Changes to an antibody Fv against a Microbacterium DUF2795 protein

The starting design was an antibody Fv, with heavy (HC) and light (LC) variable domains, modelled against a DUF2795 domain-containing protein from Microbacterium.

Starting design: VH: QVQLVQSGAEVKKPGASVKVSCKASGYVSTSLGVSWVRQAPGQGIEWMGWIDVSNGYTNYAQKVQGRVTMTTDRSTSTAYMDLRSLRSDDTAVYYCARNVFEKKPGYSGPVWKHVWGQGTTVTVSS VL: DVVMTQSPLSLPVTLGQPASISCRSSQSLLDFDGDTLLNWFQQRPGQSPRRLIYKASDRASGVPDRFSGSGSGTDFTLKISRVEAEDVGFYYCMQTYFASRTFGGGTKVEIK

Target, possibly one domain of the protein: MANDPVTRIELYYAIENAFTSPPTDAAALIAAAREHHARPEIIDVLGNLPEGEQFRRLRDVWEHFPDMPTGAVDTLKPTAEGQN

The two are predicted to dock like this:
């Protein structure tokens, strides 16, 4: 039983709602991930973000994780409705 | 000023094991992985594997699957690569690589940079 | 694993002339948010590799503007507009689209 790596797709689904009124920050990203019921590994990843930094777009978060893999092999675009 | 400092050179006999360390100096964003590669004399770069610092998930290259273990210690910002059952064709320079952030006096935000360790020469000979 | 194929394997060049290195991936490296997760590394003789290009076309900090990357999907090119003596060494493409990273076989750049 292996822990799956955190991916850009998984992170996107966990935190997308924090960007409805940008800019946002690490605390708001963590709150959004908790509301999404994201696994603890997502919370741990977000805990690495600088506390005072503001994020205007999801891409600003990825600049801290440039080596984060994209996601599931067969998925090039998310189907957001499936993650409720 | 952030550096990845690897442990020193090793000379080993076939069948032995080697454990290479890779310590980050300074503040690091725990970018999600530490990559390990190696380069045999006169050859190209070969990816050995990757470890996710946040959860310990590992992904190893097929050629070393079963012989390698990668670990991290977040409290010391150190990654380790343990290669067992050494063979002469494991002779190589081993590198770690990751993204790091530097904390600078008077600077308001992190400075992202991609860094490599200095390399660790492992020689396997009878 | 994603196969990364570089050409040429060896590239003798004249100082001051352009150089071009090709890399093809066996699968698309374009992610859902529009980033192309392809890197270029330089390794000068006796040195650790350093990243030149990320996201197919973005220069890393401190990399001279004579280096440029282009391409999308599966076909990528690294160009050196005017080769200098310090550009001698090996060049590698590498994908980070998947957790299992893969490198191209490398291209040796040398002065004729």
């Amino acid at each position: 039983m292996a822990n799956d790596p955190v991916t850009r797709i998984e992170l996107y689904y966990a935190i997308e709602n924090a960007f409805t009124s940008p800019p946002t920050d690490a605390a708001a990203l963590i709150a959004a991930a908790r509301e999404h019921h994201a696994r603890p590994e997502i919370i741990d990843v977000l805990g690495n973000l600088p506390e005072g930094e503001q994020f205007r777009r999801l891409r600003d978060v990825w600049e801290h994780f440039p080596d984060m893999p994209t996601g599931a092999v067969d998925t090039l675009k998310p189907t957001a409705e499936g993650q409720n | 000023q952030v550096q990845l400092v690897q442990s020193g050179a090793e000379v080993k006999k076939p069948g032995a094991s080697v454990k290479v360390s890779c310590k980050a100096s300074g503040y690091v964003s725990t970018s999600l992985g530490v990559s390990w590669v190696r380069q045999a004399p006169g050859q190209g770069i070969e990816w050995m594997g990757w470890i996710d610092v946040s959860n310990g998930y590992t992904n190893y290259a097929q050629k070393v699957q079963g012989r390698v273990t990668m670990t991290t210690d977040r409290s010391t910002s150190t990654a380790y690569m343990d290669l067992r059952s050494l063979r002469s064709d494991d002779t190589a320079v081993y590198y770690c690589a990751r993204n790091v952030f530097e904390k600078k006096p008077g600077y308001s935000g992190p400075v992202w940079k991609h860094v490599w360790g200095q390399g660790t020469t492992v020689t396997v000979s009878s | 694993d994603v196969v990364m194929t570089q050409s040429p394997l060896s590239l003798p060049v004249t100082l001051g002339q352009p150089a071009s290195i090709s890399c093809r991936s066996s699968q698309s490296l374009l992610d859902f948010d529009g980033d192309t997760l392809l890197n270029w590394f330089q390794q000068r003789p006796g040195q650790s590799p350093r990243r030149l290009i990320y996201k197919a076309s973005d220069r890393a900090s401190g990399v001279p503007d004579r280096f440029s990357g282009s391409g999308s999907g599966t076909d990528f090119t690294l160009k050196i507009s005017r080769v200098e003596a310090e550009d001698v060494g090996f060049y590698y493409c590498m994908q980070t689209y998947f957790a299992s990273r893969t490198f191209g076989g490398g291209t040796k750049v040398e002065i004729k």

All structures and outcomes here came from computed predictions of the interface, not from binding measurements. Numbering is sequential along each chain, and residues without an HC or LC prefix belong to the target.

At the start, CDR-L1 surrounded R8: LC D31 and LC D35 formed salt bridges to it, while LC F32 and LC L37 lay against it. HC N99, LC R51 and LC R101 made polar contacts with D67 in a target loop, and LC Y97 paired backbone to backbone with T70. CDR-H2 covered N3 to P5 and reached E41, while CDR-H3 rested on H64 and P66. Each round was built on and compared with the incumbent, the best design so far.

1. HC F101Y + LC F32L + LC R101N was predicted to bind far more weakly. In the incumbent, HC F101 touched H64, LC F32 nestled among R8, I9, Y12 and P78, and LC R101 hydrogen-bonded to the D67 backbone. The variant could not be placed reliably, so its contacts were unknown. Shortening both LC side chains may have weakened two anchors at once.

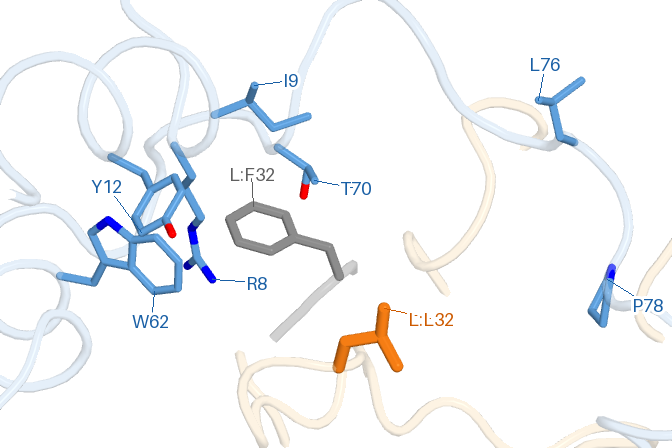
LC F32L near R8, I9, Y12 and P78, with the old side chain gray, the new one orange and target residues blue. Each close-up shows one of several predicted models, with close polar atoms joined by dashes; the discussion ignores those that don't recur across predictions.

2. LC D33T came out far ahead in the prediction and became the incumbent. Threonine kept the aspartate's backbone hydrogen bond to R59 and its contact with W62, and added a hydrogen bond to R8. The pose shifted, bringing HC N55 against N3, HC F101 against N48 and HC W112 against F65. A small, neutral side chain with a hydroxyl apparently suited the spot beside W62 better than a carboxylate, despite the nearby arginines.

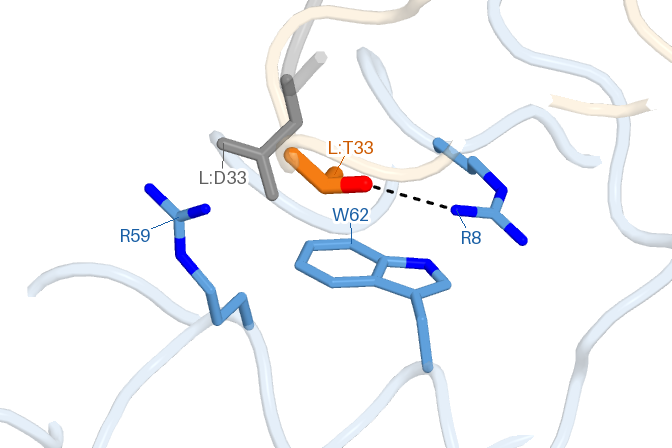
LC D33T with R8, R59 and W62.

3. HC N55W left predicted binding about the same and was not kept. Asparagine had touched N3 and hydrogen-bonded to E41, whereas tryptophan lay across P40 and E41. Nearby, HC Y57 gained a hydrogen bond to E41 but lost contact with P5. The gains and losses plausibly cancelled.

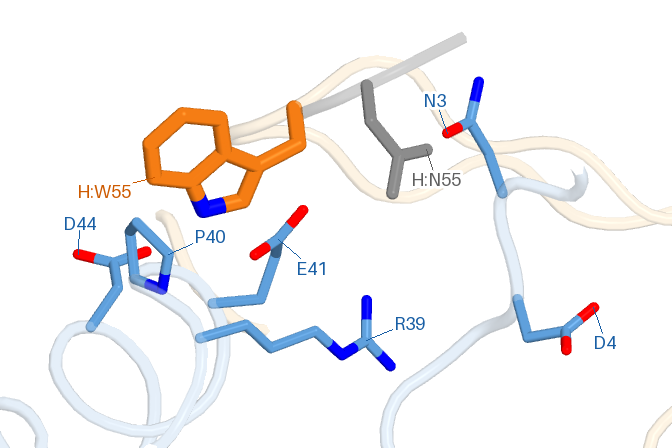
HC N55W with N3, P40, E41 and D44.

4. With HC S29T + HC V111M + LC T96K, the prediction was essentially level, and the incumbent stayed. HC M111 reached E63 and H64, where valine had made no lasting contact, and LC K96 turned a glancing approach into a hydrogen bond to the P66 backbone. Against that, HC T29 lost the serine's bond to N48, and the shifted pose gave up the HC contacts gained in round 2.

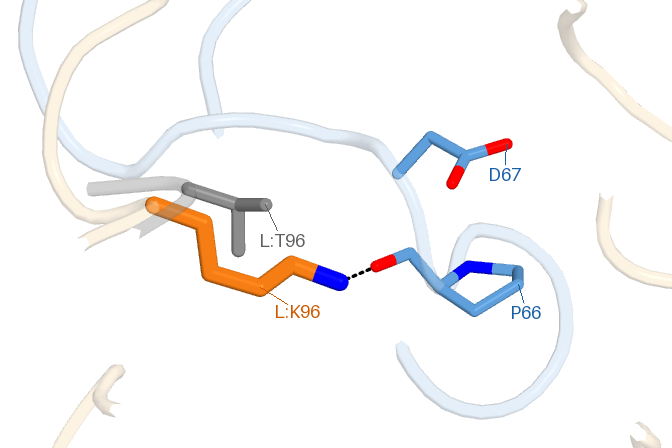
LC T96K beside P66 and D67.

5. HC N99K + LC T33Q + LC R101K was predicted to weaken binding greatly and was discarded. HC K99 lay against P66 and D67 without the asparagine's hydrogen bond to D67. LC Q33 lost the bond to R8, although LC K101 preserved the one to the D67 backbone. As the pose moved, HC W112 left F65 and P66, and LC D31 lost its bond to T70. The longer side chains at HC 99 and LC 33 may have displaced the binder.

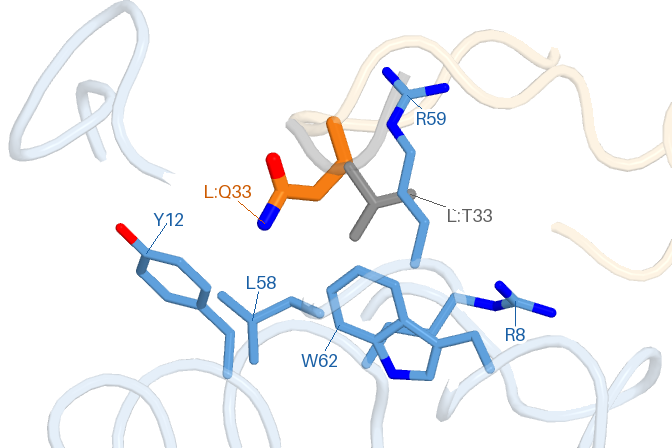
LC T33Q with R8, R59 and W62.

6. HC S29P + HC S31L + LC F32Y fell far behind the incumbent in the prediction. HC S29 had bonded to N48, HC S31 had touched D44, and LC F32 had sat among R8, I9, Y12 and T70. No trustworthy pose emerged to show what replaced these contacts. Proline could have distorted CDR-H1, or the tyrosine hydroxyl could have crowded its site, but neither was tested alone.

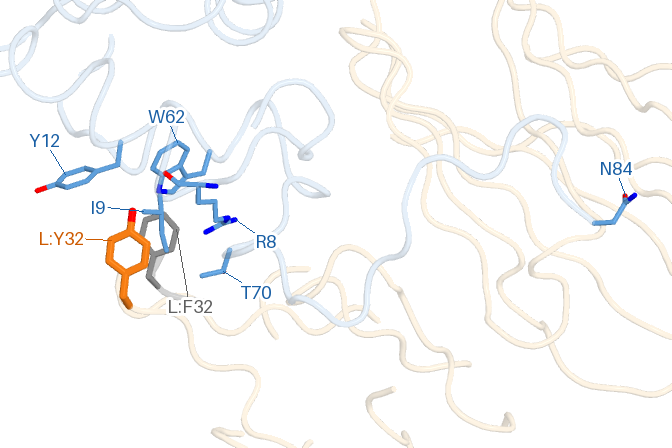
LC F32Y among R8, I9, Y12 and T70.

7. For HC Y57F + LC D31Q + LC S100F, predicted binding was much weaker, and the changes were dropped. HC Y57 had covered N3 to P5, LC D31 had bonded to R8 and T70, and LC S100 had only grazed V73. The new arrangement was too uncertain to interpret. Removing the charge facing R8 was one plausible cause, and added bulk at LC 100 another.

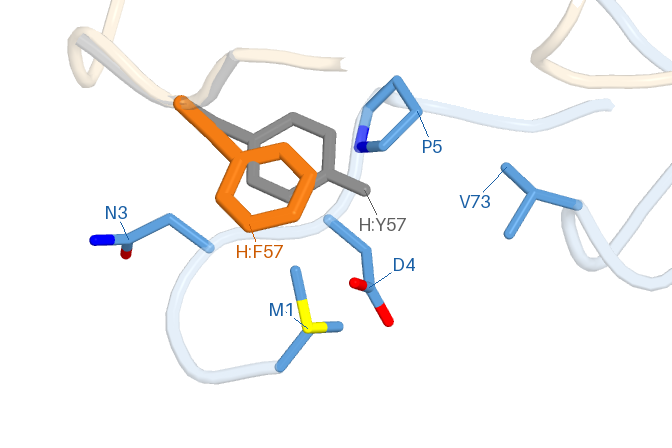
HC Y57F near N3, D4 and P5, with the variant laid onto the earlier design's pose.

8. HC G33I + HC D52K + HC N55W was predicted to bind more tightly, and all three changes were carried forward. Where glycine had made no steady contact, HC I33 rested on D67 and formed a backbone hydrogen bond to it. HC W55 covered P40, E41 and D44 and bonded to D44, while HC 52 remained marginal. The shifted pose brought HC L32 onto P66 and D67 but gave up contacts with N48 and F65. Since HC N55W alone had been neutral, the gain seemed to require at least one of its companions.

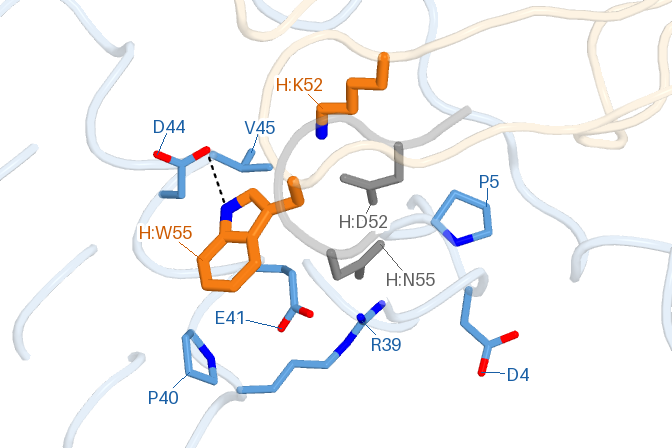
HC N55W and HC D52K with P5, P40, E41, D44 and V45.

9. HC I33T + HC W55N + LC Y97F made little difference to predicted binding and was not adopted. HC T33 kept the backbone bond to D67 and added a side-chain bond, while HC N55 lost the tryptophan's hold on P40, E41 and D44. These effects may have offset each other. LC F97 retained the backbone pairing with T70 and G71, suggesting that the tyrosine hydroxyl mattered little.

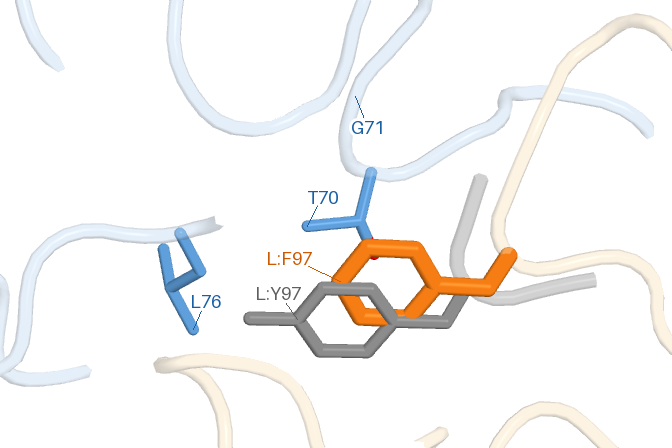
LC Y97F with T70, G71 and L76.

10. HC T58Y + LC F32L + LC Y97D came out behind in the prediction, so the incumbent stood. LC F32 had touched R8, I9, Y12, W62 and T70, but leucine reached only I9. LC D31 also lost its bonds to R8 and T70, and LC T33 its bond to R8. LC D97 kept the backbone pairing and HC 58 stayed out of contact, which made the missing ring at LC 32 the likeliest cause.

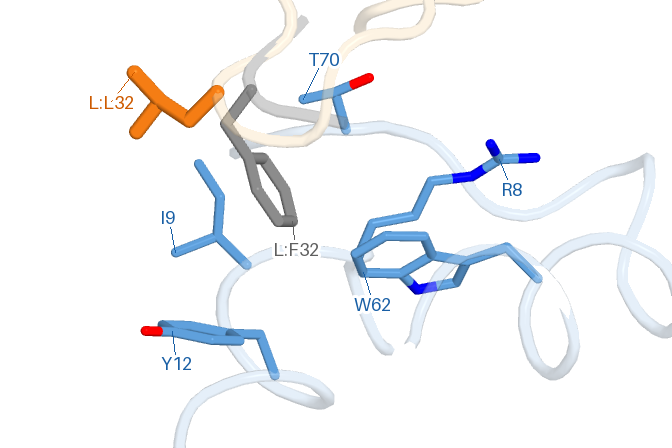
LC F32L with R8, I9, Y12, W62 and T70.

11. Predicted binding was far weaker after HC L32V + HC W112S + LC R101K, which was set aside. HC W112 had bonded to the E63 backbone and covered H64 and P66, whereas serine merely brushed H64. HC V32 lost the leucine's contacts with P66 and D67, while LC K101 again kept the bond to the D67 backbone. The pose shifted and HC I33 left D67. New polar contacts to D67 from LC N39 and LC R51 apparently could not replace the lost packing.

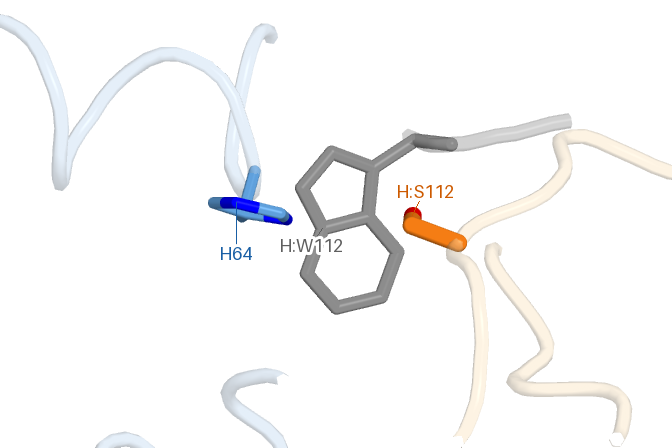
HC W112S beside H64, with the old binder laid onto the new pose.

12. HC N99D + LC D35L + LC L37F was predicted to bind much more weakly than the incumbent. HC N99 had bonded to D67, LC D35 had formed salt bridges with R8 and R59, and LC L37 had leaned on R8. With no dependable model of the complex, only chemistry offered an explanation: aspartate at HC 99 could repel D67, and leucine at LC 35 could not pair with the arginines' charges.

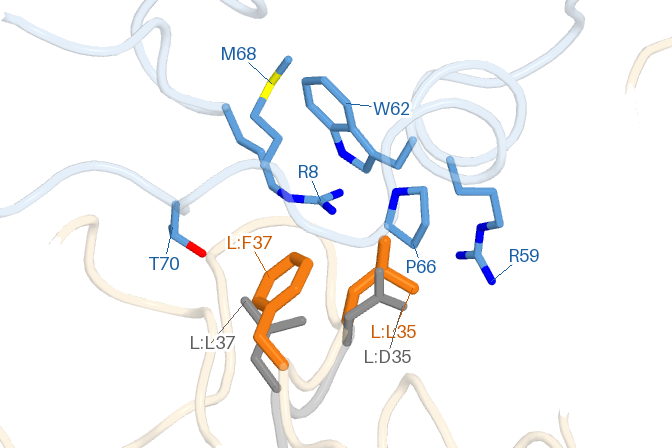
LC D35L and LC L37F with R8, R59, W62 and P66.

13. HC S31N + HC F101K + HC H114L was predicted to strengthen binding and became the incumbent. HC N31 settled against N48, which serine had only skimmed. HC 101 and HC 114 had no steady target contact before or after. Across the interface, LC T33 exchanged its hydrogen bond to R8 for one to W62 and reached L58, while LC F32 left W62. These modest differences did not establish which change was responsible.

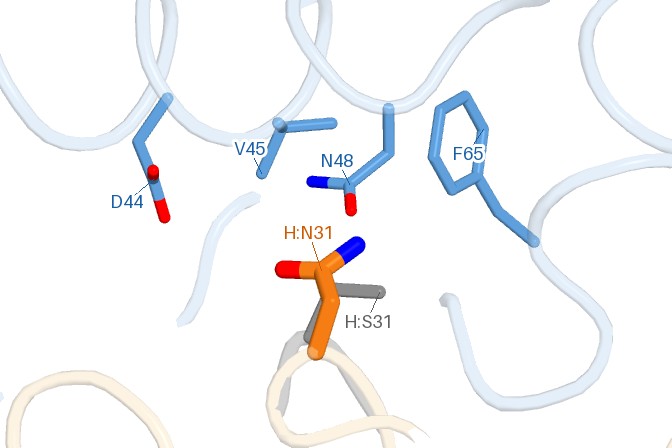
HC S31N with D44, V45, N48 and F65.

14. With HC W55F + LC T33I + LC R101W, predicted binding was weaker, and the incumbent was retained. Each change removed a hydrogen bond: from HC 55 to D44, from LC 33 to W62, and from LC 101 to the D67 backbone. HC F55 still touched E41 and D44, and LC I33 lay against R59 and W62 with a backbone bond to R59, but LC W101 found no lasting contact. Nonpolar bulk seemed a poor substitute for those polar groups.

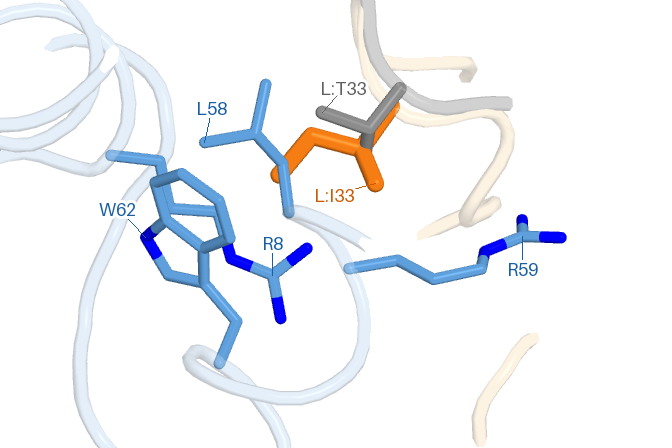
LC T33I with R8, L58, R59 and W62.

15. LC A99G was predicted to weaken binding and was not kept. Alanine had lightly touched P5, P69 and G71, and glycine was similarly peripheral at P69, G71 and A72. LC T33 switched its hydrogen bond back from W62 to R8 and left L58. The local contacts did not explain the loss, though glycine may have loosened CDR-L3.

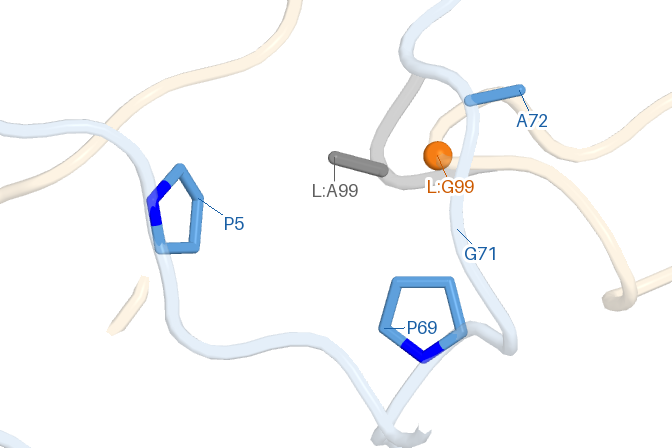
LC A99G with P5, P69, G71 and A72.

The best design was the incumbent from round 13, carrying HC S31N + HC G33I + HC D52K + HC N55W + HC F101K + HC H114L + LC D33T. It was predicted to bind far more tightly than the start, with a confidently modelled interface.

Final design: VH: QVQLVQSGAEVKKPGASVKVSCKASGYVSTNLIVSWVRQAPGQGIEWMGWIKVSWGYTNYAQKVQGRVTMTTDRSTSTAYMDLRSLRSDDTAVYYCARNVKEKKPGYSGPVWKLVWGQGTTVTVSS VL: DVVMTQSPLSLPVTLGQPASISCRSSQSLLDFTGDTLLNWFQQRPGQSPRRLIYKASDRASGVPDRFSGSGSGTDFTLKISRVEAEDVGFYYCMQTYFASRTFGGGTKVEIK

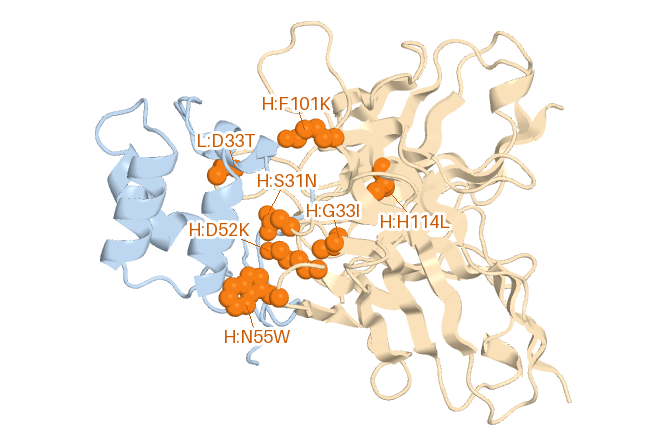
The whole final complex, with the target pale blue, the binder pale orange and side chains that differ from the start as orange spheres.

Around R8, the predictions favored acidic side chains at LC 31 and LC 35, phenylalanine at LC 32, and a small hydroxyl-bearing side chain at LC 33. LC D33T was the only improvement traced to a single change. Along E63 to G71, they favored large hydrophobic side chains at HC 32 and HC 112, and hydrogen bonds to D67 from asparagine at HC 99, arginine at LC 101 and the backbone of HC 33. LC 97 paired through its backbone and appeared to accept either tyrosine or phenylalanine. Tryptophan at HC 55 covered P40, E41 and D44 but brought no predicted gain alone.

The predictions disfavored glycine at LC 99. They also went against designs that shrank LC F32 or HC W112, removed the acids facing R8, placed a charge at HC 99 or enlarged LC T33, although those changes came in combinations and their individual costs remained inferences.